What a binder needs on the Tyr94 face of dUTPase

The target is dUTPase, the enzyme that breaks down dUTP and so helps keep uracil out of DNA. The binder, an 88-residue minibinder, covers a surface centered on target Tyr94. Around it lie Thr89, Arg90, Thr91 and Gly93, then a helical stretch running through Leu97, Ala98 and Glu102 to the basic residues Lys104, Lys105 and Arg108. Arg8 and Leu36 sit at the edges. Three binder helices do the work: helix 3 (from about Glu24 to Asn40), helix 4 (Glu45 to Asp60) and helix 5 (from about Ile68). Everything below, structures and outcomes alike, is computed by a structural model; it is plausible but has not been tested at the bench.

Target sequence: MADMILTRELFRHMCEEQEKLDKHIYESRDVKEPSLKGLDIGYTSEANEAVKELKKDWKWWTTKERDRERFIAELADCFHFVASMANKTRTVGYCYLAIELEYKKVSRLASEHYPDEDLIYKAVKGTVQESIASLIAIAEVLGATTDEIMTAFEESLEKNYTRMASGY

Starting binder, the first working design: SKEDIKEDVDKFLEGDESVDSFSEEQKAMIKAVISFIKSNFNEAEIREAKKSVMKQLKEDFGDDEDSIDAKMMRFLLELLEKLLEESE

Each mutant below is built on the working design, meaning the best one so far, and is compared with it.

1. The first mutant carries p.Glu59Leu and p.Asp69Asn. Glu59, on helix 4, forms a salt bridge with target Arg8. Asp69, on helix 5, packs on Thr91 and Gly93, and its side chain hydrogen-bonds to the backbone of Val92, Gly93 and Tyr94. The double mutant is predicted to lose a great deal of affinity for the target, so the working design stays. The model finds no dependable placement for either new residue. Removing two negative charges from a binder that faces several basic residues probably hurts, but the pair can't be separated.

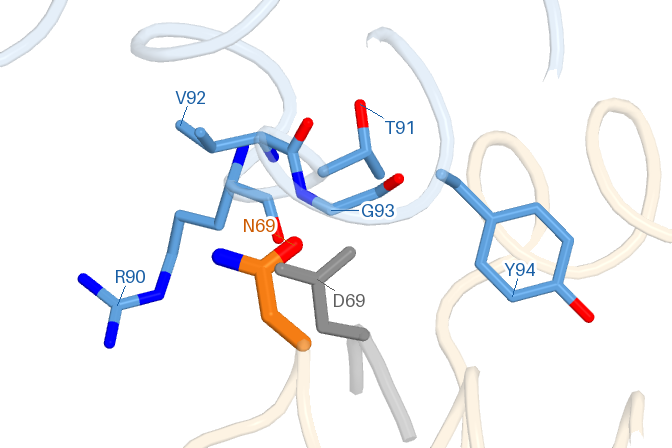
Close-up of p.Asp69Asn with target Arg90, Thr91, Val92, Gly93 and Tyr94; the old side chain is gray, the new one orange and the target blue. Dashes in these pictures mark polar contacts in a single prediction; the text follows the consensus of the predictions, so the two can differ.

2. Next come p.Met29Lys, p.Val53Ile, p.Gln56Lys and p.Leu76Phe. Met29 packs on Thr89, Thr91 and Tyr94, and its backbone hydrogen-bonds to Tyr94. Val53 packs on Leu97, Gln56 touches Arg8 and Leu97 and hydrogen-bonds to the backbone of Gly93, and Leu76 packs on Tyr94. The predicted interaction with the target suffers badly, and the working design is unchanged. No trustworthy pose emerges. One likely problem is Lys29, which puts a charge where a greasy side chain was packing.

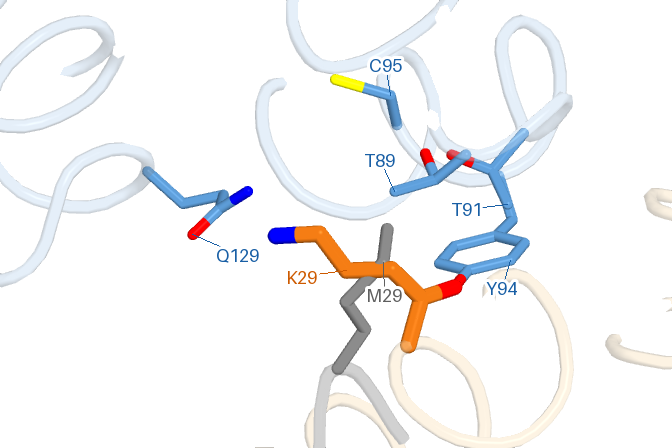
Close-up of p.Met29Lys with target Thr89, Thr91, Tyr94, Cys95 and Gln129.

3. This mutant has p.Glu25Phe and p.Phe41Asn. Glu25 rests against Leu36 at the start of helix 3, and Phe41, in the loop after it, packs on Lys105. Re: this pair, the model expects looser binding, a plain loss, and the working design stays. The whole pose shifts. Phe25 now packs on Met85, Ala86, Cys95, Val128 and Gln129, Asn41 holds nothing steadily, and Gln26 loses its hydrogen bond to the backbone of Thr89. My inference is that the large hydrophobic ring pulls the binder toward a different patch, at the expense of contacts it already had.

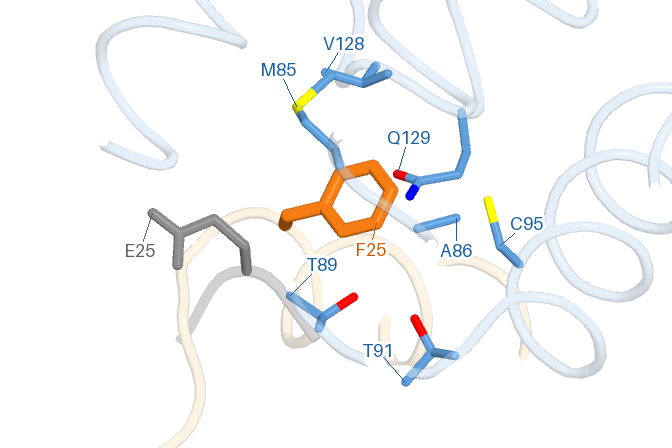
Close-up of p.Glu25Phe, with the old binder laid onto the new pose, and target Met85, Ala86, Thr89, Thr91, Cys95, Val128 and Gln129.

4. Four replacements here: p.Met29Phe, p.Val33Met, p.Phe36Ala and p.Asp69Tyr. Met29 and Asp69 have the roles described above. Val33 packs on Tyr94 and Ala98, and Phe36 packs on Glu102 and Lys105. With all four in place, the target is predicted to be engaged far worse than by the working design, which therefore stands. The new side chains have no reliable placement. Phe36Ala gives up most of a large aromatic side chain, a likely contributor, though not an isolated one.

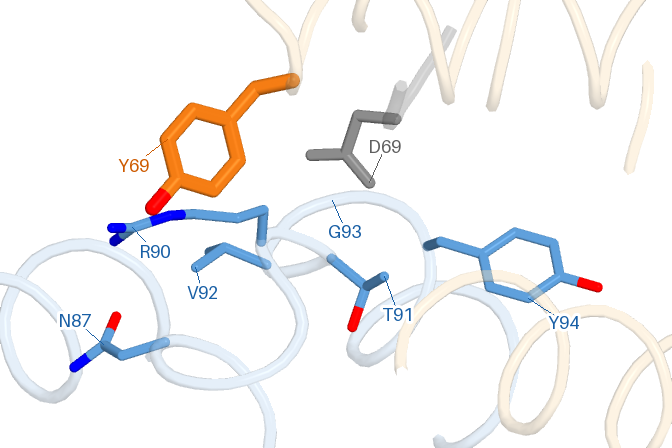
Close-up of p.Asp69Tyr with target Asn87, Arg90, Thr91, Val92, Gly93 and Tyr94.

5. A single replacement, p.Met29Ile, at the helix 3 position that packs on Thr89, Thr91 and Tyr94. What is modeled here appears to impair binding severely, so methionine stays in the working design. Surprisingly, Ile29 still packs on the same three residues. Elsewhere, Glu45 loses its salt bridge with Lys105 and Phe41 leaves that lysine for Leu101. The lost charge pairing may matter, but the contacts only partly explain so large a drop.

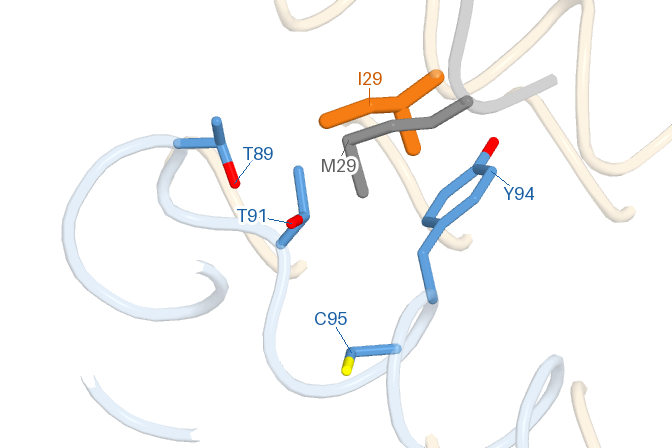
Close-up of p.Met29Ile with target Thr89, Thr91, Tyr94 and Cys95.

6. Another single replacement, p.Gln56Thr, on helix 4. Gln56 packs on Arg8 and Leu97, and its side chain hydrogen-bonds to the backbone of Gly93. Here's what the swap does to this binder: it raises predicted affinity, and the mutant becomes the working design. Yet Thr56 only grazes Arg8 and Leu97, and the model also drops the Met29 backbone bond to Tyr94 and the salt bridges from Glu59 to Arg8 and Asp60 to Arg12. The contacts don't account for the gain.

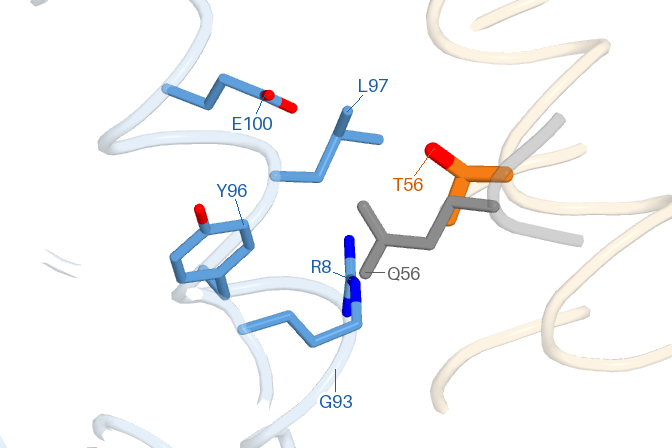
Close-up of p.Gln56Thr with target Arg8, Gly93, Tyr96, Leu97 and Glu100.

7. On the Thr56 background come p.Gln26Phe, p.Met73Leu, p.Leu80Ile and p.Glu88Ser. Gln26 hydrogen-bonds through its side chain to the backbone of Thr89, and Met73 packs on Gly93, Tyr94 and Leu97. Leu80 and Glu88 have no steady contact with the target. This mutant is expected to lose much of its affinity, and the working design stays. None of the new residues is placed with confidence. Phenylalanine can't replace the side-chain hydrogen bond of Gln26, which may be part of the trouble.

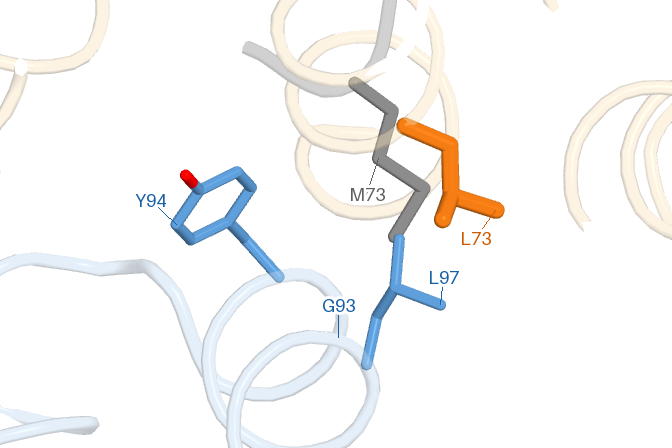
Close-up of p.Met73Leu, laid onto the earlier design's pose, with target Gly93, Tyr94 and Leu97.

8. Two helix 5 replacements, p.Ile68Leu and p.Met72Phe. Ile68 packs on Arg90, and Met72 packs on Thr91 and Tyr94. The modeled interaction suffers heavily, and the working design is kept. Again there is no pose worth reading in detail. Both changes stay hydrophobic, so lost greasiness isn't the answer; the stiffer, bulkier ring at 72 may simply fit poorly.

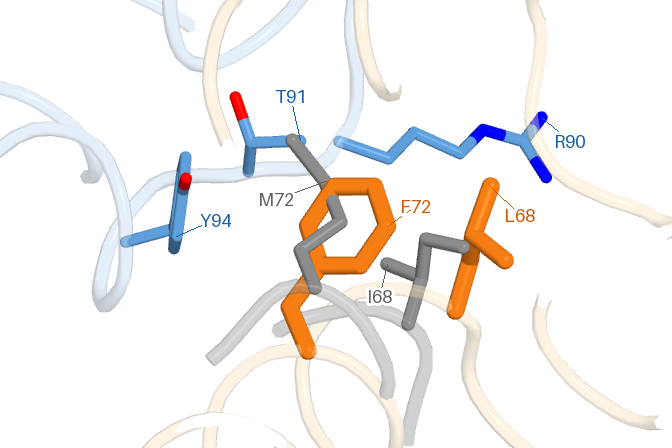
Close-up of p.Met72Phe and p.Ile68Leu with target Arg90, Thr91 and Tyr94.

9. Now p.Phe36Ile, p.Asn40Met, p.Phe41Met and p.Met73Leu. Phe36 packs on Glu102, Lys105 and Glu130. Asn40 packs on Lys105 and hydrogen-bonds to it through its backbone, Phe41 also packs on Lys105, and Met73 sits on Gly93, Tyr94 and Leu97. Re: this set, binding is predicted to be much looser, and the working design holds. Leu73 keeps all its contacts, and the salt bridges to Arg8 and Arg12 return. But Ile36 reaches only Glu102, Met41 holds nothing, and Glu45 loses its salt bridge with Lys105. The likely cost is weaker cover around Lys105.

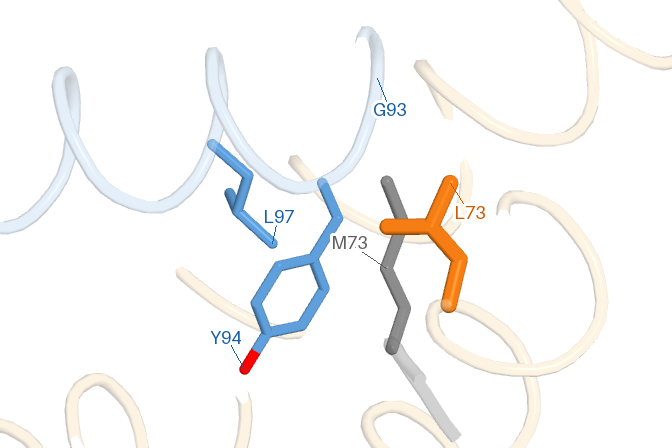
Close-up of p.Met73Leu with target Gly93, Tyr94 and Leu97.

10. Two acids change length: p.Glu45Asp and p.Asp69Glu. Glu45 forms salt bridges with Lys105 and Arg108, while Asp69 packs on Thr91 and Gly93 and hydrogen-bonds to the backbone of Gly93 and Tyr94. With both in place, the target is engaged far worse than by the working design, according to the model, so neither is kept. The pose shifts. The shorter Asp45 scarcely reaches Arg108, and Glu69 trades its backbone hydrogen bonds for a salt bridge with Arg90. Charge alone seems not to be enough; side-chain length probably matters too.

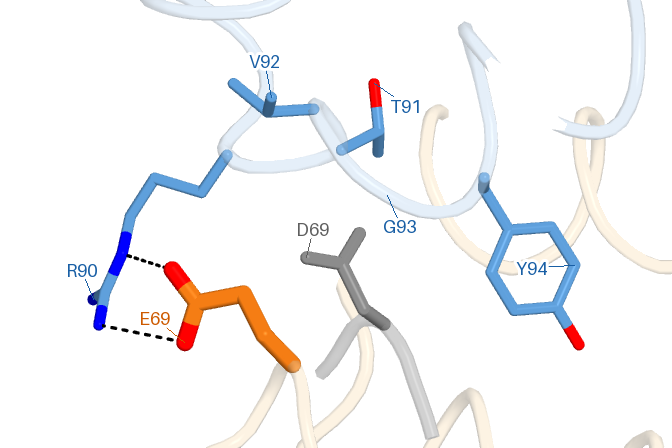
Close-up of p.Asp69Glu with target Arg90, Thr91, Val92, Gly93 and Tyr94.

11. This one combines p.Phe36Glu, p.Ser52Met, p.Asp60Asn and p.Leu76Lys. Phe36 packs on Glu102, Lys105 and Glu130, Ser52 hydrogen-bonds to Lys104, Asp60 pairs with Arg8, and Leu76 packs on Tyr94. What is modeled appears to impair binding strongly, and the working design remains. The new side chains can't be placed reliably. Glu36 would bring a negative charge near Glu102 and Glu130, a plausible source of repulsion.

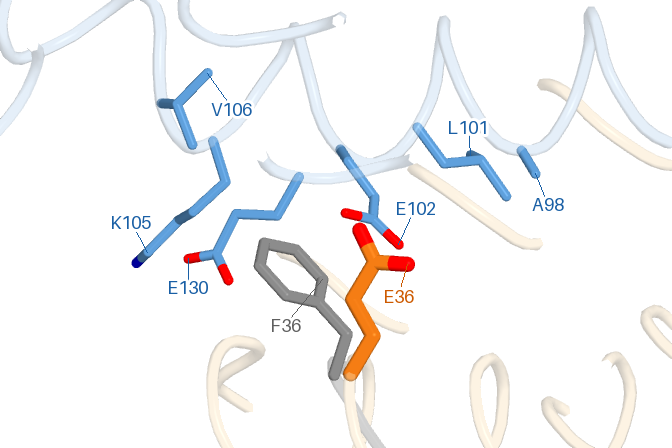
Close-up of p.Phe36Glu, laid onto the earlier design's pose, with target Ala98, Leu101, Glu102, Lys105, Val106 and Glu130.

12. Next are p.Glu25Asp, p.Val53Thr, p.Asp69Ser and p.Met72Gln. Glu25 packs on Leu36, Val53 on Leu97, and Met72 on Thr91 and Tyr94, while Asp69 hydrogen-bonds to the backbone of Gly93 and Tyr94. Here's what the set does to this binder: it lowers predicted affinity sharply, and the working design stays. No confident arrangement is available. Val53Thr and Met72Gln both put polar groups where hydrophobic ones were packing, a likely but unproven cause.

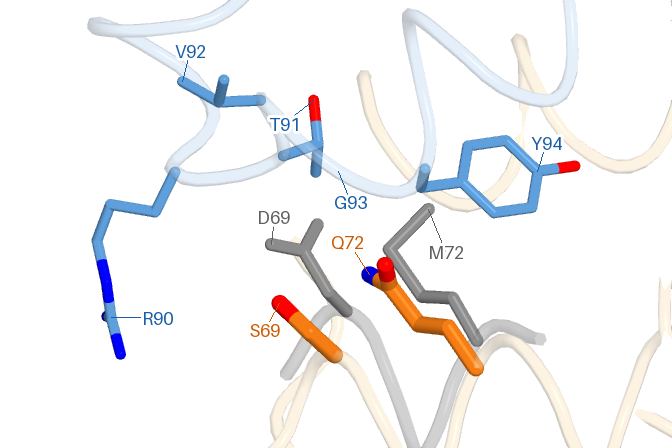
Close-up of p.Asp69Ser and p.Met72Gln, laid onto the earlier design's pose, with target Arg90, Thr91, Val92, Gly93 and Tyr94.

13. Four replacements, mostly away from the target: p.Val19Ala, p.Ser21Glu, p.Ile30Val and p.Phe75Leu. Only Ile30 comes near it, lightly touching Tyr94. This mutant is predicted to gain affinity, and all four changes enter the working design. Val30 now packs on Tyr94; the other three still make no steady contact. The slimmer valine may sit better against the ring, but the contacts can't say how much the other changes contribute.

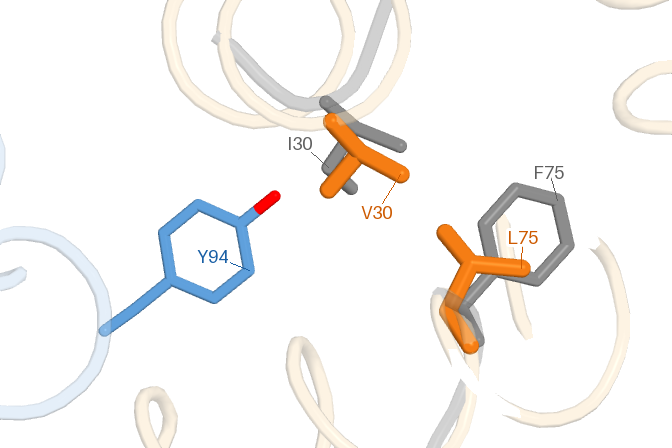
Close-up of p.Ile30Val and p.Phe75Leu with target Tyr94.

14. A lone replacement, p.Glu24Pro, at the beginning of helix 3, where Glu24 has no steady contact with the target. The predicted interaction is essentially unaffected, and the working design keeps Glu24. Pro24 makes no steady contact either, which fits the flat result.

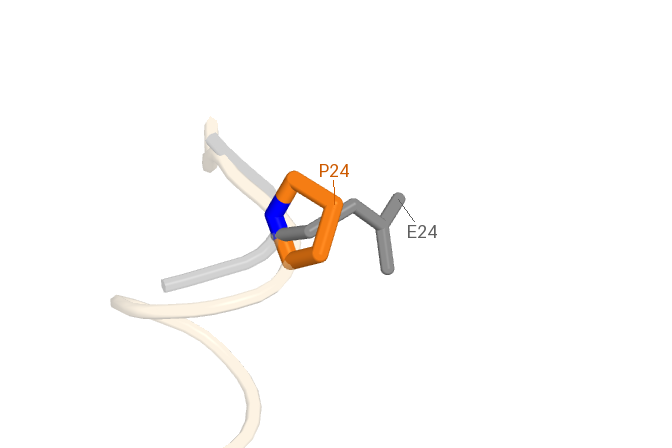
Close-up of p.Glu24Pro, where no target residue is close enough to be drawn.

15. Two helix 3 replacements, p.Val33Thr and p.Phe36Trp. Val33 packs on Tyr94 and Ala98, and Phe36 packs on Glu102, Lys105 and Glu130. Re: this pair, the model expects tighter binding, and both join the working design. Thr33 hydrogen-bonds to Tyr94. Trp36 keeps the old contacts, adds Val106 and hydrogen-bonds to Glu130. A larger aromatic that can also hydrogen-bond plausibly suits this mixed patch, though the two changes aren't separated.

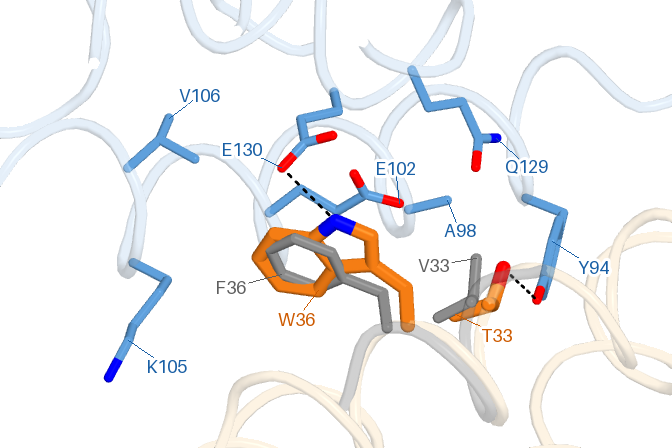
Close-up of p.Phe36Trp and p.Val33Thr with target Tyr94, Ala98, Glu102, Lys105, Val106, Gln129 and Glu130.

16. The last mutant has p.Glu25Asp, p.Thr33Lys, p.Phe61Tyr and p.Leu76Phe. Glu25 packs on Leu36 and Thr89, Thr33 hydrogen-bonds to Tyr94, Phe61 packs on Arg8 and Gly93, and Leu76 packs on Tyr94. With these in place, the target is predicted to be engaged worse than by the working design, which stays. Lys33 gains a salt bridge with Glu102 and a hydrogen bond to Gln129, and Phe76 reaches Leu97 and Leu101. Against that, the Thr33 bond to Tyr94 is gone and Tyr61 barely meets Gly93. The contacts point both ways and don't settle the cause.

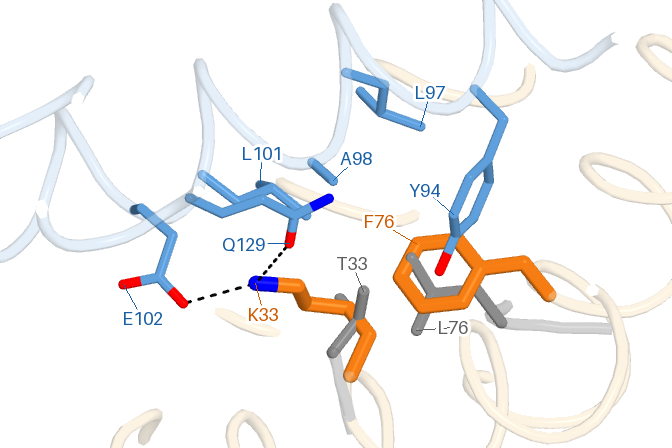
Close-up of p.Thr33Lys and p.Leu76Phe with target Tyr94, Leu97, Ala98, Leu101, Glu102 and Gln129.

The overall best is therefore the mutant from paragraph 15, predicted to be far better than the starting binder: SKEDIKEDVDKFLEGDESADEFSEEQKAMVKATISWIKSNFNEAEIREAKKSVMKTLKEDFGDDEDSIDAKMMRLLLELLEKLLEESE

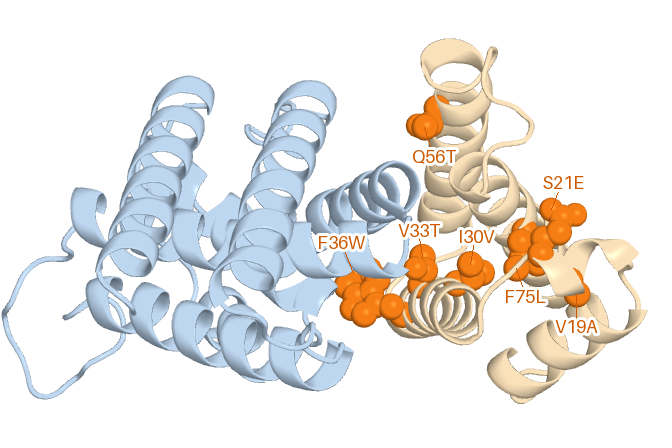
The whole final complex, with the target pale blue, the binder pale orange and the side chains that differ from the start shown as orange spheres.

So what does this target want? Around Tyr94, the predictions favor a snug, mostly hydrophobic surface: methionine at binder positions 29, 72 and 73, valine at 30 and leucine at 76. Position 29 is the firmest case, since isoleucine alone does great harm; the alternatives at 72, 73 and 76 fail only in company. Threonine at 33 adds a polar touch.

At 36, the predictions favor a large aromatic, with tryptophan in the best design; alanine, isoleucine and glutamate all appear in losing sets. Position 69 looks best as aspartate, whose side chain holds the backbone of Gly93 and Tyr94. Asparagine, tyrosine, glutamate and serine all lose there, though always alongside other changes.

Toward the basic end, keep acids facing the target's Lys105 and Arg108, with glutamate at 45, and keep Asp60 near Arg8. Threonine at 56 is favored on its own evidence, even though it makes fewer contacts, a useful reminder that counting contacts is not the same as predicting affinity. Above all, avoid charges in the greasy center, avoid an acid beside Glu102 and Glu130, and be wary of a big hydrophobic at 25 that may drag the binder off its site.